The target was a DUF427 domain-containing protein from Actinomycetota: MTKAVFDGVVLAESDDVKVVEGMTYFPLESLTEGVLLDSPTTSRCVWKGKARYWHVQGKSEIATDAAFAYEKPWPLARRLVSDRVAFWQGVEVVED

The starting antibody Fv, numbered sequentially along its heavy (H:) and light (L:) chains, was: VH: QITLKESGPTLVKPTQTLTLTCTVSGFSLTQYLVHWIRQPPGKALEWLGVIFNDGVIEYNAAFMSRLTITKDNSKNQVVLTMNNMDPVDTATYYCARDTTEFDERSYWGQGTLVTVSS VL: DIQMTQSPSSLSASVGDRVTITCKASQDIDSFLAWYQQKPGKAPKLLIYDTSTRATGVPDRFSGSGYGTDFTFTISSLQPEDIATYFCQQLNSNPLTFGQGTKLEIK

Predicted structure:
């Protein structure tokens, strides 16, 4: 069981994660309700496509742009990142 | 200190099998993808294929009948094997790791020229 | 396979000139196009990806634009160190095809 945790909140928990380029991608359906806040931030990857970002809500803190997903992944990335969200910037990923 | 380096024979006779090794440092093959690309002298780059972090491979269909890509994660090596070499396969062969969300630099090996000749 | 056709195949220009290279895809590739610079004897260097995003450390005189099938790469003010061959690459579908290249020389 793999979990993403920030500021005392379990953001996602799943046995079905993908690890790509050092990032752990959780199934979108494994997200805890209400933990993602809208952000205008995007980035681009040469082979995965365009990433969309969210801020992450903890108990008392917000981690800026700490979650991202590839909503229309390019062909090479589809198997790995489709319908998944990854966390970084202060979010801990732990395995039980 | 991310590096990739191609090694193997520089001269191969027609019909022989080419084996090239890409040795990587500064990153884990269990977490990153590695591409093989070649460039015939004075010609365009040709994408040969990619091996994913989990060992799944995508090949360029034009080469897949004689091309095999494998890796050994513990040795930090990605291996290209190409059967039945022909003079048209003369090229510089590169291995490469592309940009990520965190690192917008592309990392290529220096390349190795393989000549196919009698 | 998606064919990538560059124009021109070679180009000669003076320092300070604006240089434009085009790349046409045989099928719609959305914005999934990269531009590379290759100097003799060297591995290609990524300049631009996703049509218009400059890679880390790439000077702002290099730019890209386009969508779908028609793409443009521009050097706003040519410098002596820009002598190279320039390639486009589509990343929309396997195989990840490259253009034939444009050889750029300084007069």
């Amino acid at each position: 069981m793999t979990k993403a945790v920030f500021d005392g909140v379990v953001l996602a928990e799943s046995d079905d994660v993908k690890v790509v380029e050092g990032m752990t991608y959780f199934p979108l359906e494994s997200l805890t309700e209400g933990v993602l806040l809208d952000s205008p931030t995007t980035s681009r990857c040469v082979w995965k496509g365009k990433a969309r970002y969210w801020h992450v809500q903890g108990k008392s803190e917000i981690a800026t742009d700490a979650a991202f997903a590839y909503e229309k992944p390019w062909p090479l990335a589809r198997r790995l990142v489709s319908d998944r969200v990854a966390f970084w910037q202060g979010v801990e990923v732990v395995e039980d | 200190q991310i590096t990739l380096k191609e090694s193997g024979p520089t001269l191969v006779k027609p019909t022989q099998t080419l084996t090239l090794t890409c040795t990587v440092s500064g990153f884990s093959l269990t977490q990153y993808l590695v591409h093989w690309i070649r460039q015939p002298p004075g010609k365009a780059l040709e994408w040969l294929g990619v091996i994913f972090n989990d060992g799944v491979i995508e090949y360029n269909a034009a080469f897949m009948s004689r091309l095999t890509i494998t890796k050994d994660n513990s040795k930090n090596q990605v291996v290209l094997t190409m059967n039945n070499m022909d003079p048209v396969d003369t090229a510089t062969y590169y291995c490469a790791r592309d940009t990520t969300e965190f690192d917008e630099r592309s990392y290529w090996g220096q390349g190795t020229l393989v000549t196919v000749s009698s | 396979d998606i064919q990538m056709t560059q124009s021109p195949s070679s180009l000669s220009a003076s320092v300070g000139d604006r240089v434009t290279i085009t790349c046409k895809a045989s099928q719609d590739i959305d914005s999934f196009l990269a531009w590379y610079q290759q100097k003799p004897g060297k591995a290609p260097k990524l300049l631009i990806y996703d049509t218009s995003t400059r890679a880390t450390g790439v000077p702002d005189r290099f730019s890209g634009s386009g969508y779908g099938t028609d793409f443009t790469f521009t050097i706003s003010s040519l410098q002596p160190e820009d002598i190279a061959t320039y390639f486009c690459q589509q990343l929309n579908s396997n195989p990840l095809t490259f253009g034939q290249g444009t050889k750029l020389e300084i007069k």

All structures and effects on binding described here were predicted by computation, and none was measured.

The first mutant, H:Glu58→Arg, reversed the charge of a CDR-H2 residue that only grazed target Leu76. Predicted binding was essentially unchanged, and the starting design remained the current lead. The arginine lay close to target Arg79, where it met a like charge and found no favorable partner.

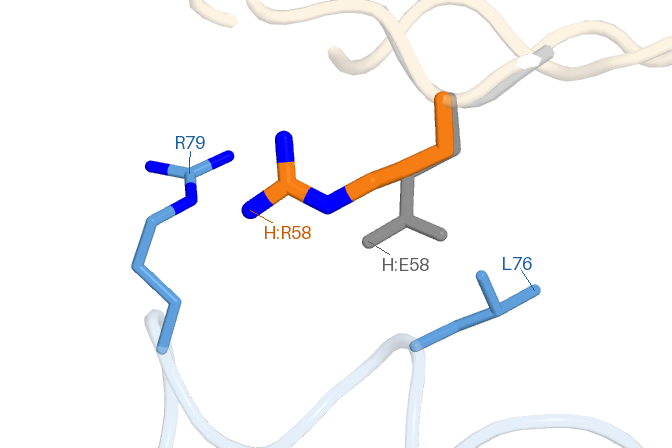
H:Glu58→Arg near target Leu76 and Arg79, with the old side chain in gray, the new one in orange and target residues in blue. Here and below, any dashes link polar atoms that lie close in one sampled model; the discussion ignores those that don't recur across predictions.

H:Phe102→Tyr added a hydroxyl to a CDR-H3 ring that rested against target Met23, Phe68 and Trp88. Predicted binding stayed about the same. The tyrosine hydrogen-bonded to the backbone of target Glu21 but retained only the packing against Met23, so the polar gain may have offset the lost aromatic contacts.

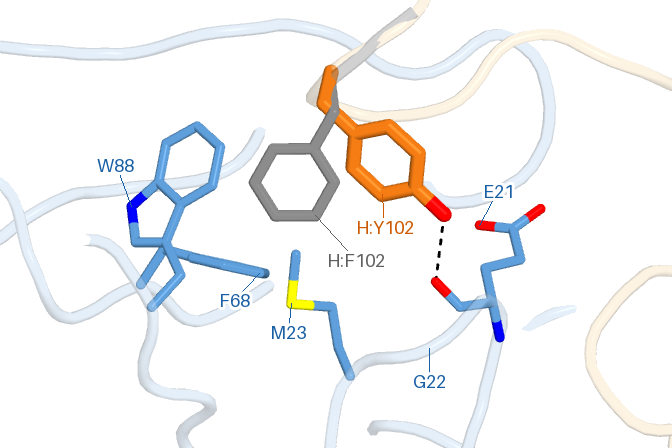
H:Phe102→Tyr with target Glu21, Gly22, Met23, Phe68 and Trp88.

In CDR-H1, H:Gln31→Glu altered a residue that lay against target Glu21 and Gly22 and shared a backbone-to-backbone hydrogen bond with Glu21. The mutation made little difference to predicted binding. Glutamate kept these contacts and also reached target Val19, consistent with a main-chain interaction that depended little on the side chain.

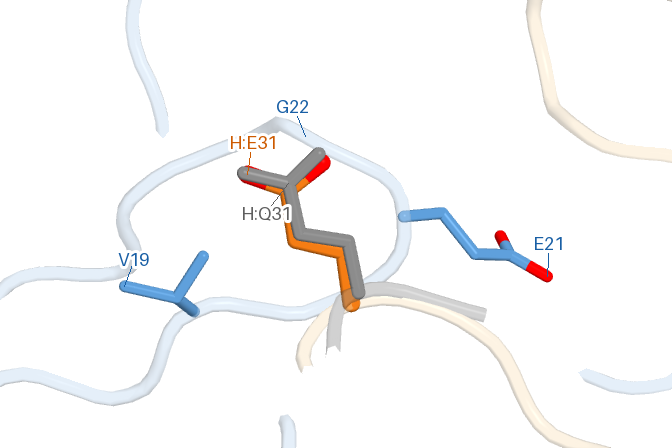
H:Gln31→Glu beside target Val19, Glu21 and Gly22.

H:Val56→Ile enlarged a CDR-H2 side chain that leaned on target Arg79. The mutant was predicted to bind about as well as the current lead. Isoleucine touched the same arginine, and its extra carbon found no new partner.

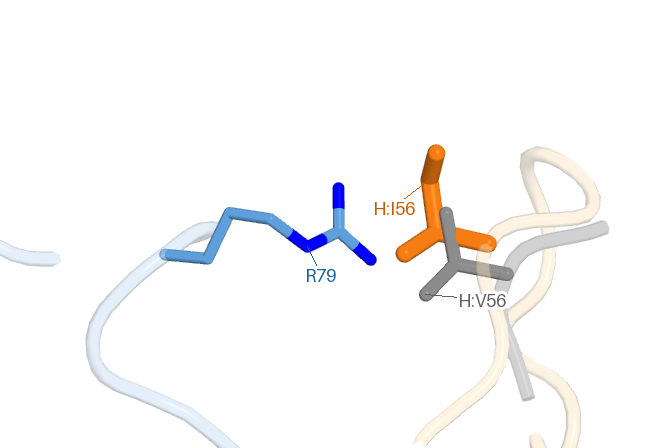
H:Val56→Ile next to target Arg79.

H:Glu58→Tyr replaced the glutamate at the edge of target Leu76 with an aromatic residue. No appreciable change in predicted binding followed. The ring settled against Leu76, but H:Thr99 lost its hydrogen bond to the backbone of target Val46, perhaps cancelling any benefit.

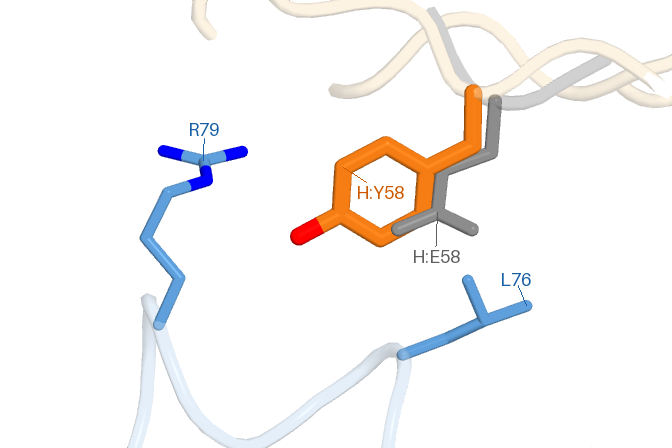
H:Glu58→Tyr with target Leu76 and Arg79.

H:Tyr32→Trp exchanged a CDR-H1 tyrosine that both contacted target Glu21 and hydrogen-bonded to its backbone. Predicted binding held steady. Tryptophan stayed against Glu21 without the hydrogen bond, and the bonds from H:Thr99 to target Val46 and from H:Glu101 to target Tyr25 also disappeared, suggesting that these were dispensable.

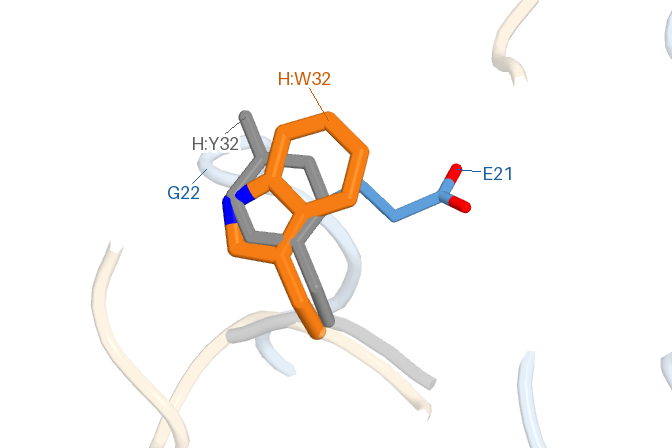
H:Tyr32→Trp beside target Glu21 and Gly22.

H:Thr99→Gly removed the side chain of a CDR-H3 residue that pressed against target Val46 and hydrogen-bonded to its backbone. Predicted binding was much stronger, and this mutant became the current lead. The glycine backbone formed a hydrogen bond to target Trp47. Elsewhere, H:Glu101 gained contact with target Cys45, H:Glu104 with Val46 and L:Phe32 with Pro75, whereas H:Asp98 left Val46, H:Phe102 left Phe68 and H:Glu101 lost its bond to Tyr25. Being small and flexible, glycine probably let CDR-H3 fit more comfortably against the target loop bearing Val46 and Trp47.

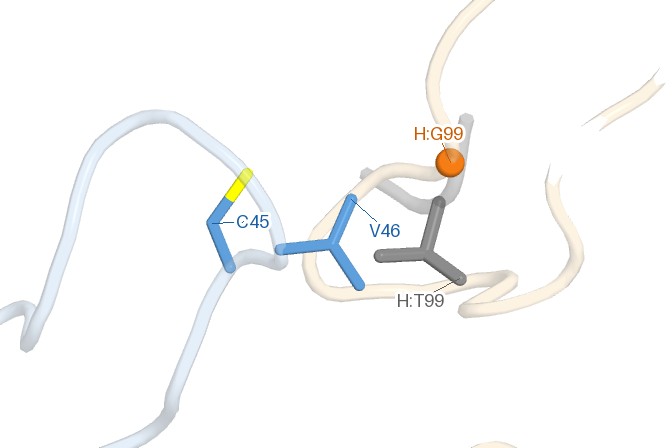
H:Thr99→Gly with target Cys45 and Val46.

L:Tyr49→Arg changed a framework residue that lay across target Arg44, Cys45, Val46 and Trp74. The result was much weaker predicted binding, and the tyrosine was retained. The arginine touched Arg44 and Val46 and bonded to the Arg44 backbone, but gave up Cys45 and Trp74. The bond from H:Gly99 to target Trp47 and the contact of H:Glu104 with Val46 were also lost. Trading a broad ring for a flexible positive side chain beside Arg44 may have unsettled the fit along this loop.

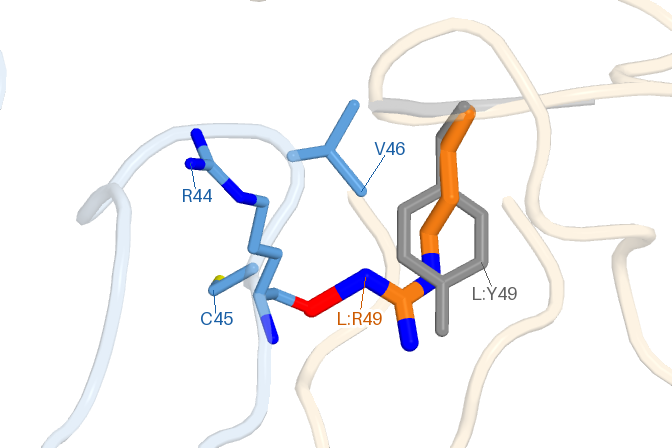
L:Tyr49→Arg with target Arg44, Cys45 and Val46, the previous binder superimposed on the new pose.

H:Gly99→Leu placed a bulky side chain on the residue whose backbone bonded to target Trp47. Predicted binding became far weaker. The complex could not be modelled reliably, so no contacts could be assigned, although crowding against the target loop was a plausible cause.

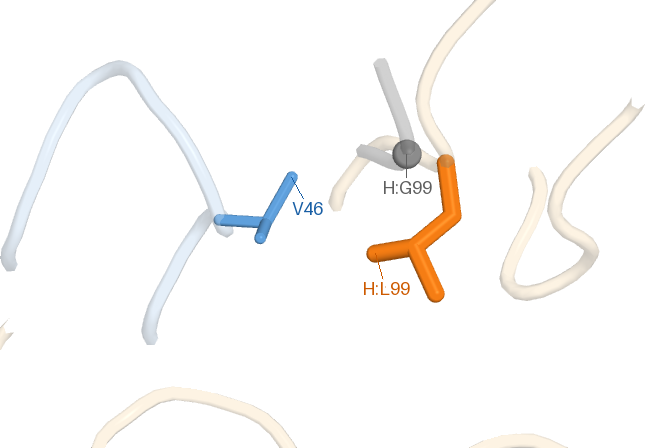
H:Gly99→Leu shown with target Val46.

In CDR-L3, L:Asn92→Val replaced a polar residue that just brushed target Pro75. Predicted binding was comparable to that of the current lead. Valine remained equally peripheral, which probably explained the small effect, even though H:Phe102 regained target Phe68 and L:Tyr49 bonded to the backbone of target Arg44.

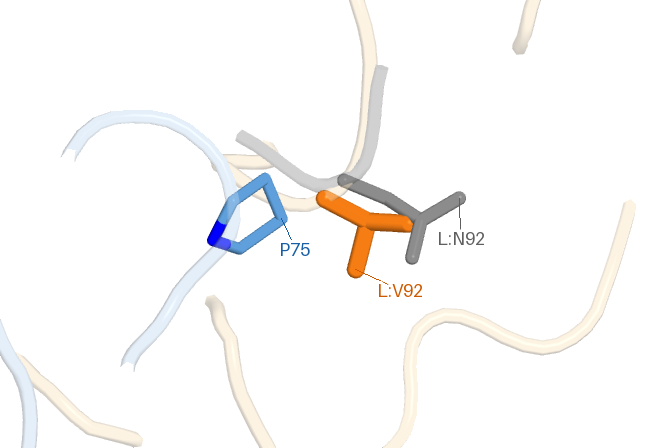
L:Asn92→Val near target Pro75.

L:Phe32→Val shrank a CDR-L1 side chain that sat against target Trp74 and Pro75. This gave stronger predicted binding, and the mutation joined H:Thr99→Gly in the current lead. Valine kept only the Trp74 contact. L:Tyr49 drew away from Trp74 and bonded to the backbone of target Arg44, while L:Asp50 gained packing against that arginine. Removing the ring may have allowed the light chain to sit better against Arg44.

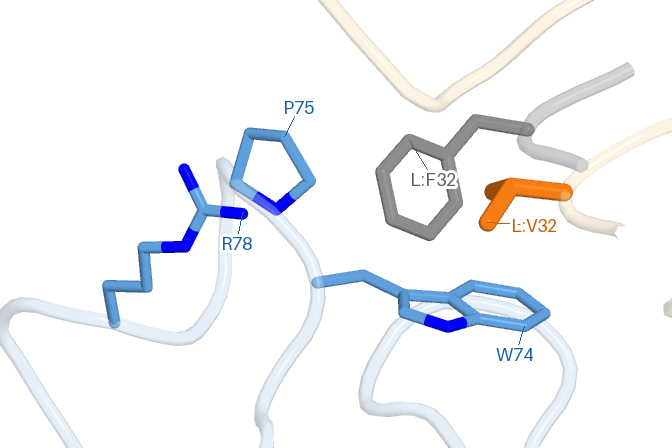
L:Phe32→Val with target Trp74, Pro75 and Arg78.

H:Glu101→Thr neutralized a CDR-H3 residue that formed a salt bridge with target Lys48, hydrogen-bonded to Tyr70, touched Cys45 and lay near the similarly charged Glu21. Predicted binding hardly moved. Threonine preserved the Tyr70 bond, and H:Gln31 gained one to the backbone of target Gly22. Relief of the repulsion from Glu21 may have balanced the loss of the salt bridge.

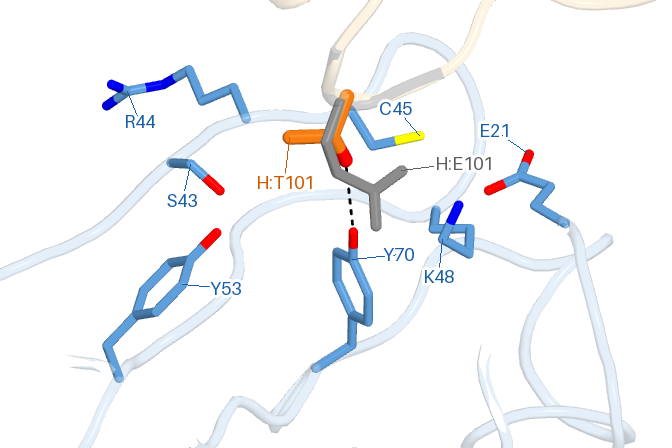
H:Glu101→Thr among target residues including Glu21, Cys45, Lys48 and Tyr70.

L:Val32→Tyr put an aromatic ring in place of the valine adjoining target Trp74. Predicted binding was weaker, so the valine stayed. Tyrosine also contacted Trp74, and the contacts alone did not explain the difference. Taken with the phenylalanine result, the outcome suggested that a ring was too bulky here.

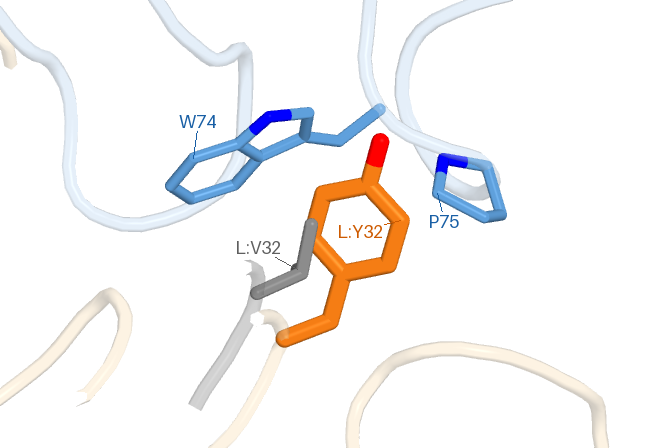
L:Val32→Tyr beside target Trp74 and Pro75.

H:Gly99→Ile introduced a branched side chain where glycine, in the model of the current lead, only skimmed target Glu21, Cys45, Val46 and Trp47. Much weaker binding was predicted. Isoleucine packed against Val46, H:Asp98 shifted from Trp47 to Val46, and L:Tyr49 lost its bond to the backbone of target Arg44. Threonine, leucine and isoleucine had all fared far worse than glycine, implying that space or backbone freedom mattered more here than side-chain contact.

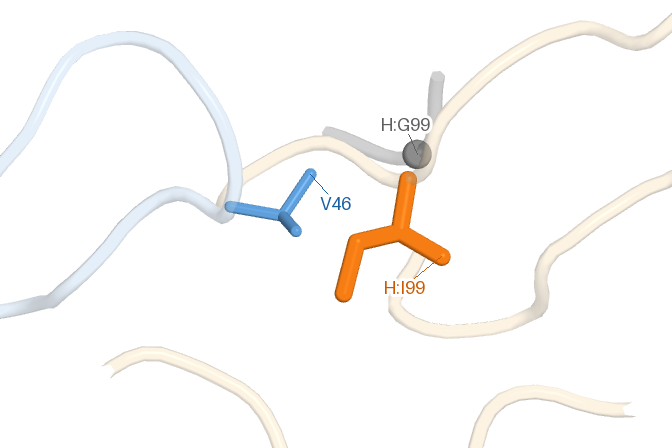
H:Gly99→Ile next to target Val46.

H:Glu104→Pro altered a CDR-H3 residue in marginal contact with target Arg44 and Val46. Predicted binding grew stronger, and the proline was carried into the current lead alongside H:Gly99 and L:Val32. Proline itself scarcely reached Val46, but H:Asp98 gained packing against that residue. Because proline restricts the backbone, it may have acted indirectly by holding CDR-H3 in a suitable shape.

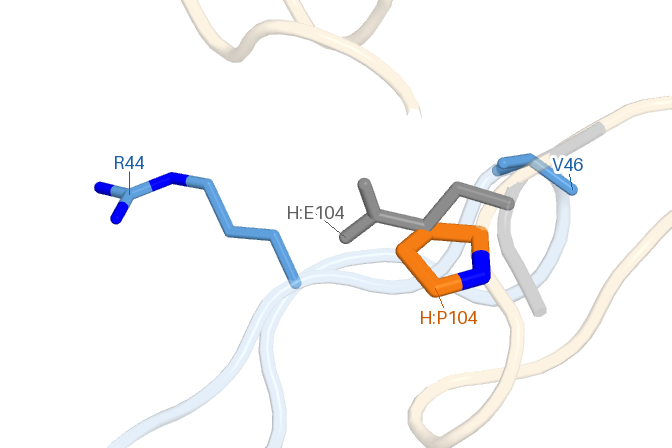
H:Glu104→Pro with target Arg44 and Val46.

L:Val32→Ile slightly lengthened the side chain resting on target Trp74. Predicted binding was much the same, and valine was kept. Isoleucine made the same contact, suggesting that the site accepted either branched aliphatic residue more readily than an aromatic one.

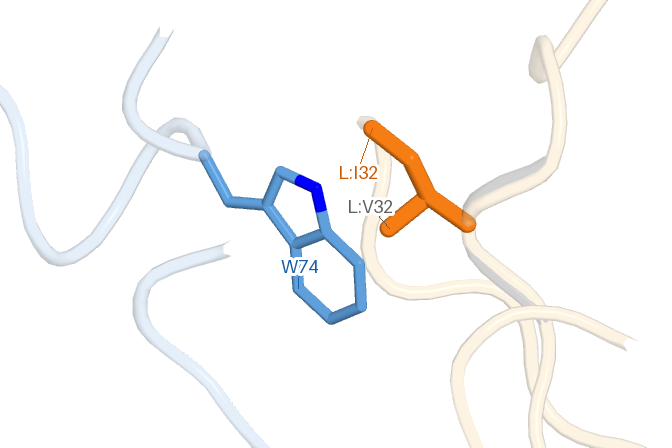
L:Val32→Ile beside target Trp74.

L:Leu96→Tyr enlarged a CDR-L3 residue that made only glancing contact with target Leu76. The mutation was roughly neutral for predicted binding. Tyrosine packed more fully against Leu76, but, as with H:Tyr58, extra contact with this helical residue apparently brought little net benefit.

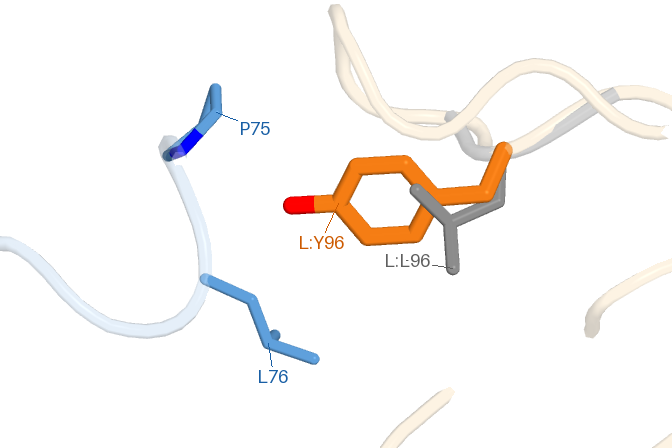
L:Leu96→Tyr near target Pro75 and Leu76.

H:Asp98→Leu substituted a hydrophobic residue for the CDR-H3 aspartate lying against target Val46 and Trp47. Predicted binding remained similar, and the current lead stood. Leucine held on to Trp47 but not Val46, while H:Gln31 gained packing with target Glu21 and L:Leu96 with Leu76. These small shifts may have evened out.

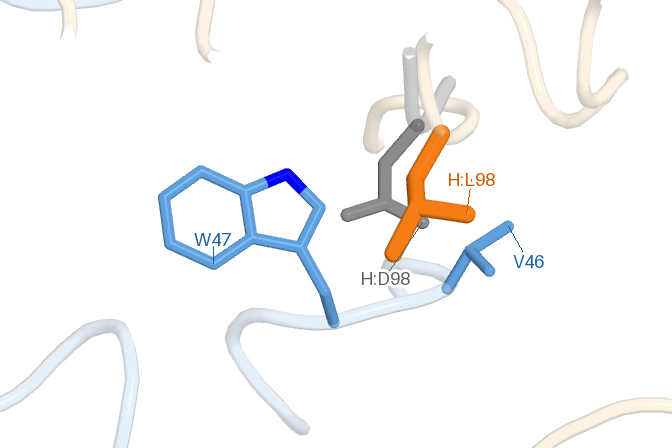
H:Asp98→Leu with target Val46 and Trp47.

The best design overall was H:Thr99→Gly/H:Glu104→Pro/L:Phe32→Val, with a confidently modelled interface and much stronger predicted binding than the starting design: VH: QITLKESGPTLVKPTQTLTLTCTVSGFSLTQYLVHWIRQPPGKALEWLGVIFNDGVIEYNAAFMSRLTITKDNSKNQVVLTMNNMDPVDTATYYCARDGTEFDPRSYWGQGTLVTVSS VL: DIQMTQSPSSLSASVGDRVTITCKASQDIDSVLAWYQQKPGKAPKLLIYDTSTRATGVPDRFSGSGYGTDFTFTISSLQPEDIATYFCQQLNSNPLTFGQGTKLEIK

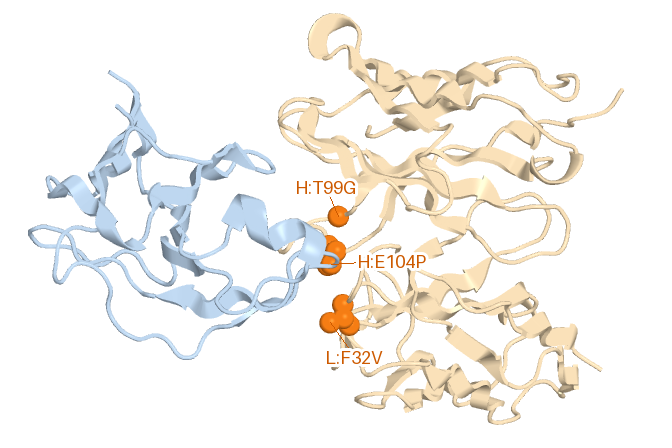
The final complex, with the target in pale blue, the binder in pale orange and the side chains that differ from the start as orange spheres.

Above all, the predictions favored a close fit to the target stretch from Arg44 to Lys48. This called for glycine at H:99, with its backbone bonded to Trp47, and tyrosine at L:49, spread over Arg44, Cys45 and Val46. Proline was preferred to glutamate at H:104, probably for loop shape, and valine or isoleucine suited L:32 beside target Trp74. Around them, H:Leu33, H:Asp98 and L:Leu46 covered target Val46 and Trp47, and L:Asp50 formed a salt bridge with Arg44.

The rest of the modelled interface matched aromatic side chains to hydrophobic patches, with H:Phe52 on target Leu76 and Leu80 and H:Phe102 on Met23, Phe68 and Trp88. H:Gln31 and H:Asn53 hydrogen-bonded to the target backbone between Val19 and Gly22, and H:Asp54 paired with Arg79. Several of these positions were never mutated, so their importance was inferred from structure alone. The salt bridge from H:Glu101 to target Lys48 appeared replaceable, and added packing against Leu76 offered no clear advantage. The predictions disfavored branched side chains at H:99, arginine at L:49 and aromatic rings at L:32.